Interviewer: The surface our binder covers, on formate dehydrogenase from Moraxella, is a patch of helices bordered by loops and strands.

The target sequence is MKKYQTYKLVKKSLINNFIQCIERLIQNNACNQIIADELLKWINDNEVELVGTIFDKVYGILQYKDLNVLNYPISYANHMDIVRSLENCIKFRANTETLAMILRDCLESLFFLETNFICANCKTSGLIVVKEKDLLYECRSCSFLQDLNGYKYTPSEVLTIPTISDLKQIGQLIK

The starting minibinder, of 67 residues, is SDEEAEEFRQRFIRNFKRLLVRLQGKMTPQEILEFFLRQVDGVGLEPFMTDADRREVDRAVEEAERQ

Folding the sequences together gives this model.
């Protein structure tokens, strides 16, 4: 008797279509903006098949569905890290649970701003900027959520993706 | 490779901690733990989990349950 896994099963054709998309992006040496655009196109084209799967219910992939790539700091993402994520998608194509995690991580690397700020909790470098009502830092290593002053923050609502406009208002887009 | 296996082991643990935060209110910490354990087993990483890793995971669950 299965107690916990109530997710809609992921069709093999959906995975095959995804991997074909990834293979084209690698073959064409696509830039970050093209990679982001093509991933969002794949999500939009396959929304019906994604709803209820682990892509949706565990990893929140559908949050990207209708985003405008130009509103997010795509060009700040490390391109080689993105390419490595695409290659890992191909490597793990037979394991849907891992593939979904890799896709979520790739989308996050593209859409969220990463900083080298120090986590107030674990003292390691690497906070990403997230948004609830206001901007917050989430630690990449321990997931500790903190306000901009480093104080613990307990979320009451869904965390979302800051836009370029959001990030500029607090000076986070620094070259 | 051993370097590659180490990287993914750490990535799965970080993902688990991330899900404890992001799925608060949608899944219980125990449901998230069971998802994590299935994920680790499904890629053959369970034999590579150290005792320190298991304690780290247990600690994260306890902290999440105190909310």
């Amino acid at each position: 008797m299965k107690k916990y896994q109530t997710y809609k099963l992921v069709k093999k054709s959906l995975i095959n279509n995804f991997i074909q998309c990834i293979e084209r992006l690698i073959q064409n040496n696509a830039c970050n903006q093209i990679i982001a655009d093509e991933l969002l196109k794949w999500i939009n084209d396959n929304e019906v098949e994604l709803v209820g799967t682990i892509f949706d219910k565990v990893y929140g992939i559908l949050q990207y569905k209708d985003l405008n790539v130009l509103n997010y700091p795509i060009s700040y993402a490390n391109h080689m890290d993105i390419v490595r994520s695409l290659e890992n998608c191909i490597k793990f194509r037979a394991n849907t649970e891992t593939l979904a995690m890799i896709l979520r991580d790739c989308l996050e690397s593209l859409f969220f701003l990463e900083t080298n700020f120090i986590c107030a909790n674990c003292k390691t470098s690497g906070l990403i900027v997230v948004k609830e009502k206001d901007l917050l830092y989430e630690c990449r290593s321990c997931s500790f959520l903190q306000d901009l002053n480093g104080y613990k923050y307990t979320p009451s609502e869904v965390l979302t993706i800051p836009t370029i406009s959001d990030l500029k208002q607090i000076g986070q887009l620094i070259k | 490779s051993d370097e590659e296996a180490e990287e993914f082991r750490q990535r799965f643990i970080r993902n688990f901690k991330r899900l404890l935060v992001r799925l608060q209110g949608k899944m219980t910490p125990q449901e998230i733990l069971e998802f994590f354990l299935r994920q680790v087993d499904g890629v053959g990483l369970e034999p590579f989990m150290t005792d320190a890793d298991r304690r780290e995971v247990d600690r994260a669950v306890e902290e999440a349950e105190r909310q």

How do they meet?

Designer: Two binder helices cover the target's largely hydrophobic V58, Y59, F92 and M101, while binder arginines pair with the surrounding acids E97, D105, E108 and E138. None of these binders has been made or assayed, so structures and outcomes alike are predictions.

Interviewer: Each step mutates the parent, the best design so far. Tell me whether F8L with F12I leaves predicted binding better or worse.

Designer: Better, and both carry forward. On helix 1, L8 keeps target F92 but loses N88, while I12 keeps target M101 but loses T98. Binder L19 gains target Y59, though binder Q39 loses hydrogen bonds. Smaller hydrophobic side chains may let the helix settle more comfortably, but neither mutation can be credited alone.

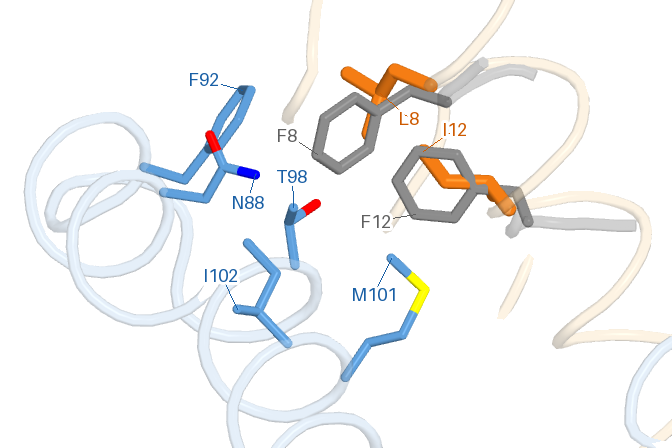
F8L and F12I near target N88, F92, T98 and M101, with old side chains gray, new ones orange and target residues blue. Only one of the repeated predictions is pictured each time, with dashes for its possible hydrogen bonds; only those that persist from model to model count as bonds in the text.

Interviewer: Is modelled binding enhanced by G42L with V43Y?

Designer: No, diminished, so the parent stays. On helix 2, Y43 hydrogen-bonds to target N95, but position 42 loses its backbone hydrogen bond to that residue. Two larger side chains may crowd this target loop.

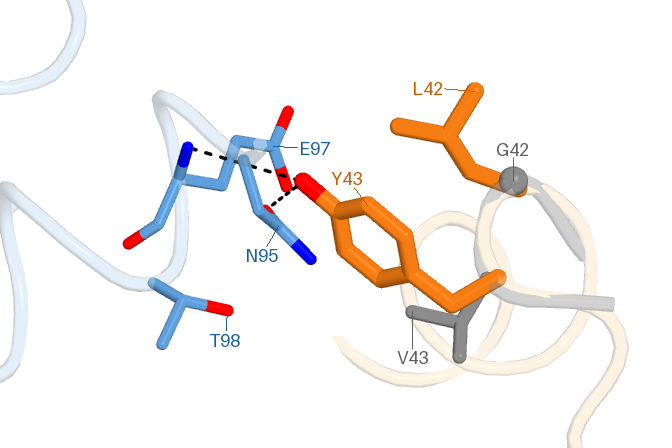
G42L and V43Y near target N95, E97 and T98, with the parent laid onto the new pose.

Interviewer: Does R22M sacrifice predicted binding strength?

Designer: Yes, a great deal. R22, on helix 1, forms a salt bridge with target E138 and rests against L159. Methionine cannot supply that charge, which may explain the loss, although the variant has no reliable placement to inspect.

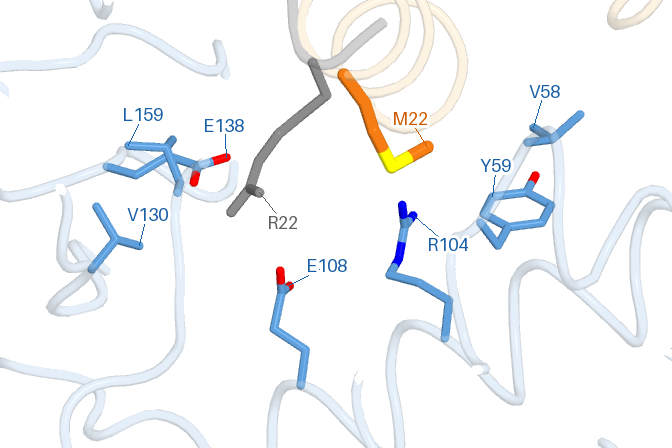
R22M laid onto the parent's pose, near target E138 and L159.

Interviewer: Do L19F and Q39H together leave computed binding better or worse?

Designer: Far worse. F19 on helix 1 still meets target V58 and Y59, and H39 on helix 2 keeps a hydrogen bond to target T98. However, binder L23 loses V58 and binder F35 loses Y59. The new rings may displace their neighbours.

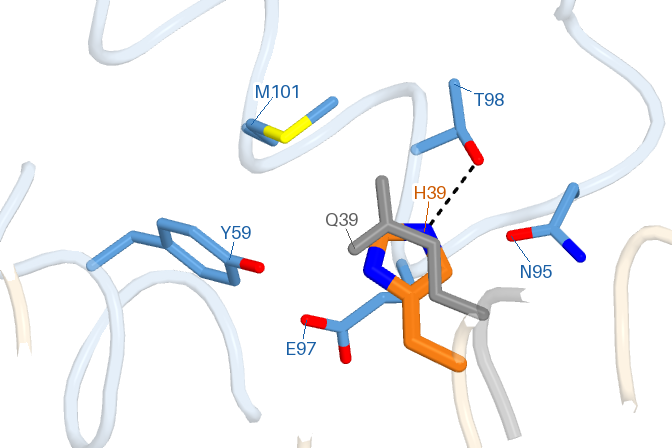
Q39H near target Y59, E97, T98 and M101.

Interviewer: Is predicted binding enhanced by N15H with R18H?

Designer: No, sharply diminished, and the variant cannot be placed with confidence. On the parent's helix 1, N15 hydrogen-bonds to target Y59 and R104, while R18 pairs with target E108 and E138. Histidines probably cannot reproduce that combination of geometry and charge.

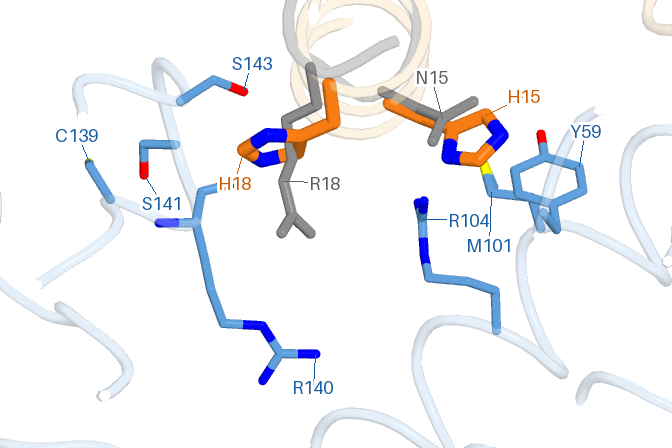
N15H and R18H laid onto the parent's pose, near target Y59, M101, R104 and S141.

Interviewer: Does L19E with E31Y cost predicted strength?

Designer: Yes, heavily. Position 19 trades its packing against target V58 and Y59 for a salt bridge with R104, while Y31 on helix 2 meets target Q5. Burying a charge in a hydrophobic patch is a plausible cause, though this step doesn't separate the mutations.

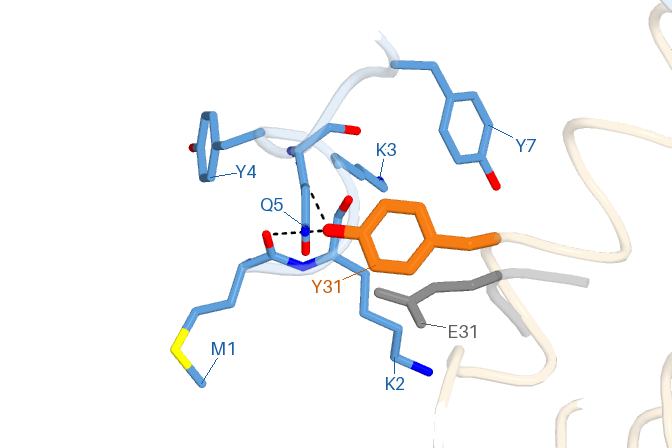
E31Y near target Y4, Q5 and Y7.

Interviewer: Tell me whether K17Q makes modelled binding better or worse.

Designer: Neither; it looks about equal, and the parent stays. K17 on helix 1 only grazes target S143, and glutamine makes no lasting contact, so there seems little to lose.

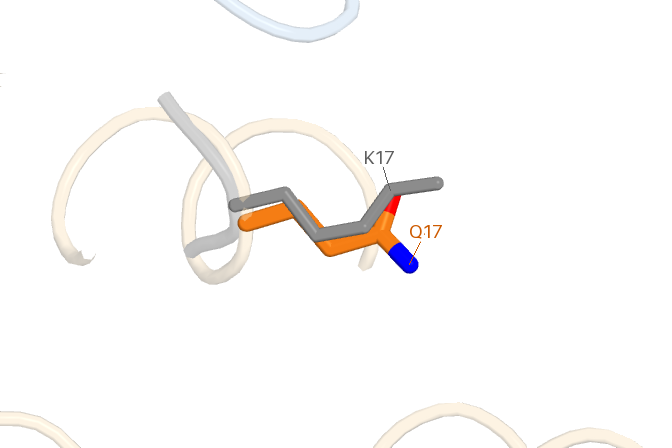
K17Q, with no target residue close enough to draw.

Interviewer: Is computed binding enhanced by F35I?

Designer: Yes, enhanced, and this becomes the parent. On helix 2, isoleucine keeps target Y7, V58 and E97 while giving up I54 and Y59. Binder E31, R38 and V43 gain contacts with target T6, Y7 and F92, respectively. Removing the ring may let the whole helix fit more closely.

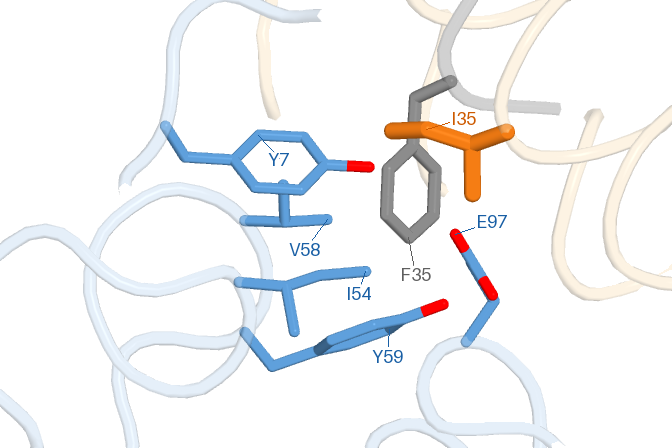
F35I among target Y7, I54, V58, Y59 and E97.

Interviewer: Does L23Q sacrifice predicted strength?

Designer: No, it is roughly preserved, but the parent keeps leucine. This helix 1 position exchanges packing against target V58 for a hydrogen bond to its backbone, perhaps an even trade.

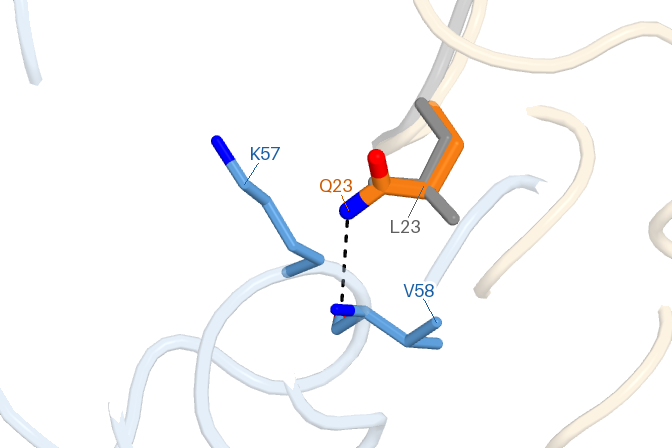
L23Q beside target K57 and V58.

Interviewer: Is R38N with Q39M expected to bind better or worse?

Designer: About equally, so neither is kept. On helix 2, N38 replaces the salt bridge to target E97 with a hydrogen bond. M39 loses target T98 but reaches M101. The new contacts may offset the old.

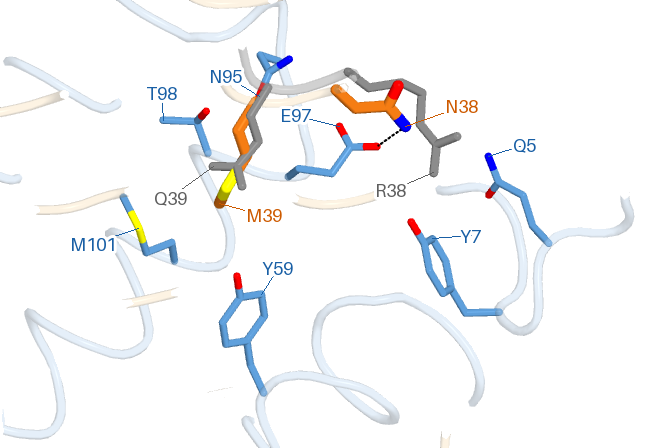
R38N and Q39M near target Y7, N95, E97, T98 and M101.

Interviewer: Does R9K with E34F enhance modelled binding?

Designer: Yes, and both carry forward. On helix 2, E34 has no stable partner, whereas F34 lies against target M1, Y4 and Q5. Binder Q30 and E31 also gain Y4. Position 9 on helix 1 makes no lasting contact either way, so the new packing is the likelier explanation, though it isn't isolated.

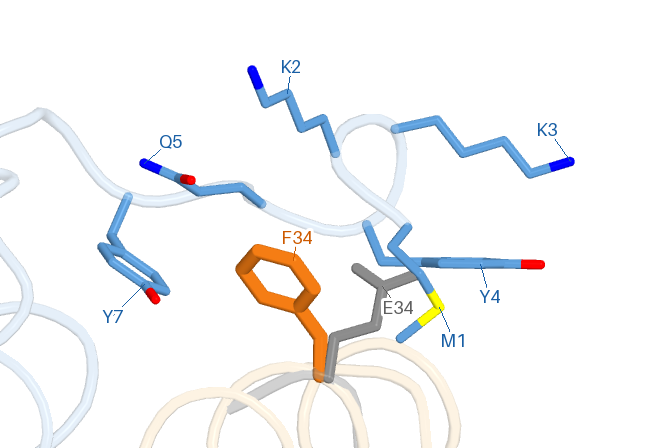
E34F near target M1, Y4 and Q5.

Interviewer: Does R38Y sacrifice computed binding strength?

Designer: Yes, severely. R38 forms a salt bridge with target E97 and a backbone hydrogen bond to N95, and tyrosine holds neither. Since asparagine is tolerated alongside Q39M, losing contact here may matter more than losing the charge.

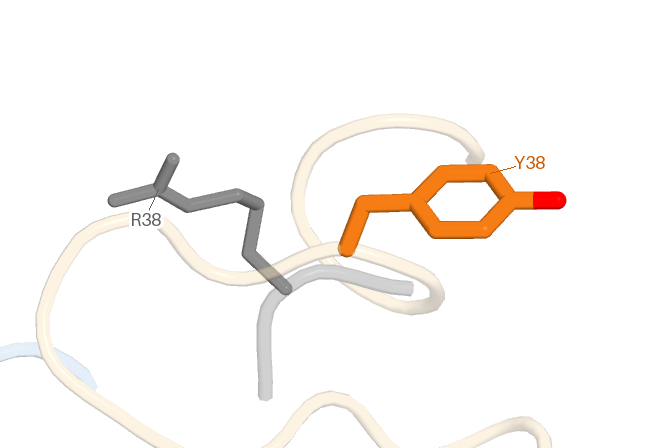
R38Y, with the parent laid onto the new pose and no target residue close enough to draw.

Interviewer: Tell me whether R14Q leaves predicted binding better or worse.

Designer: Neither, so the parent stands. Both side chains rest against target S141 from helix 1, which suggests that this contact needs no charge.

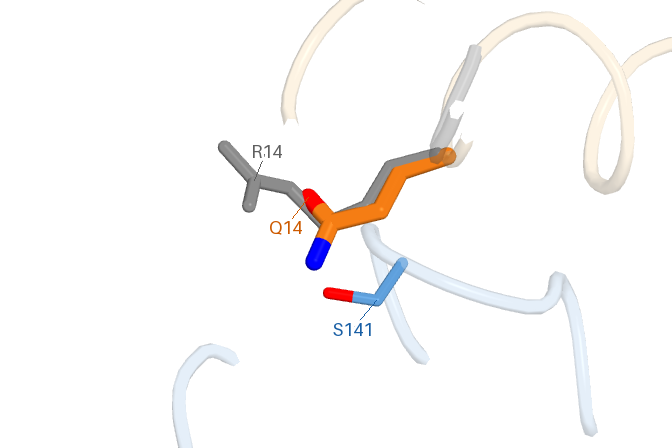
R14Q beside target S141.

Interviewer: Is expected binding enhanced by R11V?

Designer: No, essentially unaltered, and R11 stays. Valine keeps this helix 1 position against target M101 but loses the salt bridge to D105, which apparently adds little.

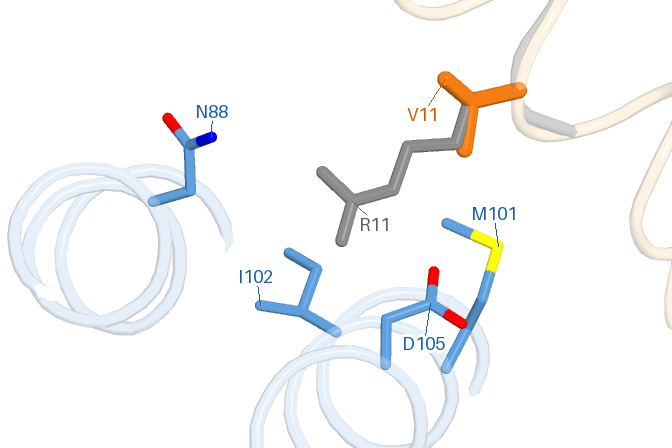
R11V near target M101 and D105.

Interviewer: Does V21L give up predicted strength?

Designer: No, it holds about level, and valine stays. On helix 1, leucine only brushes target S143, while binder R22 gains a hydrogen bond to that residue's backbone and binder R18 loses some packing. These shifts may cancel.

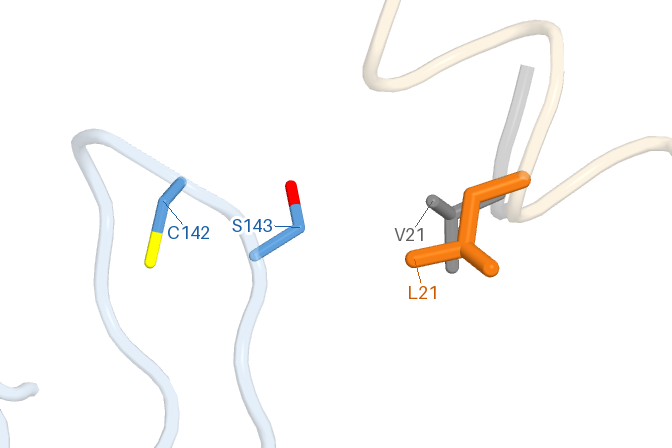
V21L beside target C142 and S143.

Interviewer: Does R11Q leave modelled binding better or worse?

Designer: About equal, with no change of parent. Glutamine keeps target M101 and hydrogen-bonds to D105. Arginine, valine and glutamine all reach M101, which may be enough here.

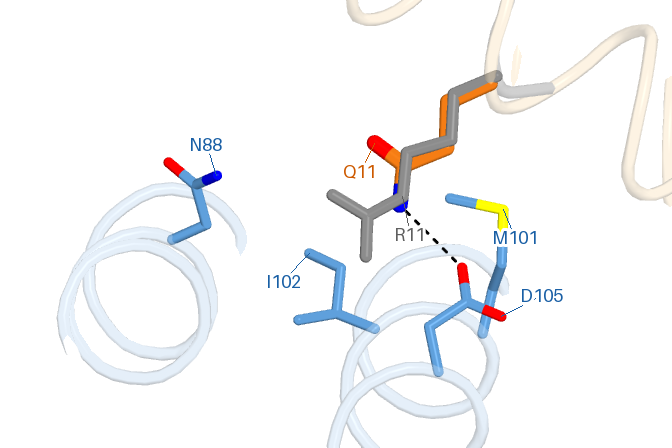
R11Q near target M101 and D105.

Interviewer: Is predicted binding enhanced by G42L alone?

Designer: No, diminished, so glycine stays. Leucine only skims target N95 and E97, while binder R11, N15 and R18 each lose some packing over on helix 1. Bulk here may shift the binder, which also fits the earlier result with V43Y.

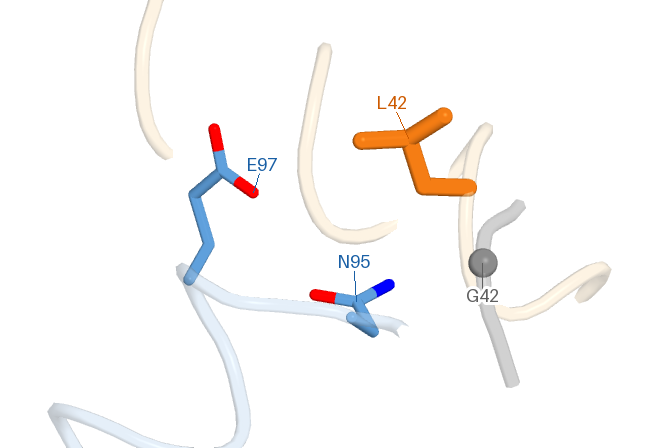
G42L beside target N95 and E97.

Interviewer: Which design ranks best overall?

Designer: The one carrying F8L, R9K, F12I, E34F and F35I. It is predicted to bind far better than the start, with a confidently modelled interface.

Its sequence is SDEEAEELKQRIIRNFKRLLVRLQGKMTPQEILFIFLRQVDGVGLEPFMTDADRREVDRAVEEAERQ

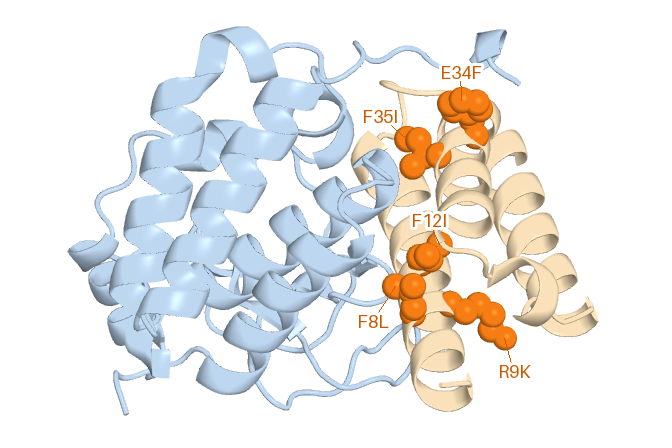
The final complex, with the target pale blue, the binder pale orange and side chains that differ from the start as orange spheres.

Interviewer: What does this target want from a binder?

Designer: The predictions favor medium-sized aliphatic side chains at binder positions 8, 12, 19 and 35, covering target F92, M101, V58 and Y59, and probably an aromatic at 34 against the target's N-terminal end. They favor arginine at 22 for target E138, N15 and R18 together for their hydrogen bonds and salt bridges, and a polar side chain at 38 that engages target E97. Binder positions 11, 14, 17, 21 and 23 tolerate the replacements tried.

They disfavor methionine at 22, tyrosine at 38 and leucine in place of G42. On the less certain evidence of paired mutations, they also argue against a ring or an acid at 19 and histidines at 15 and 18.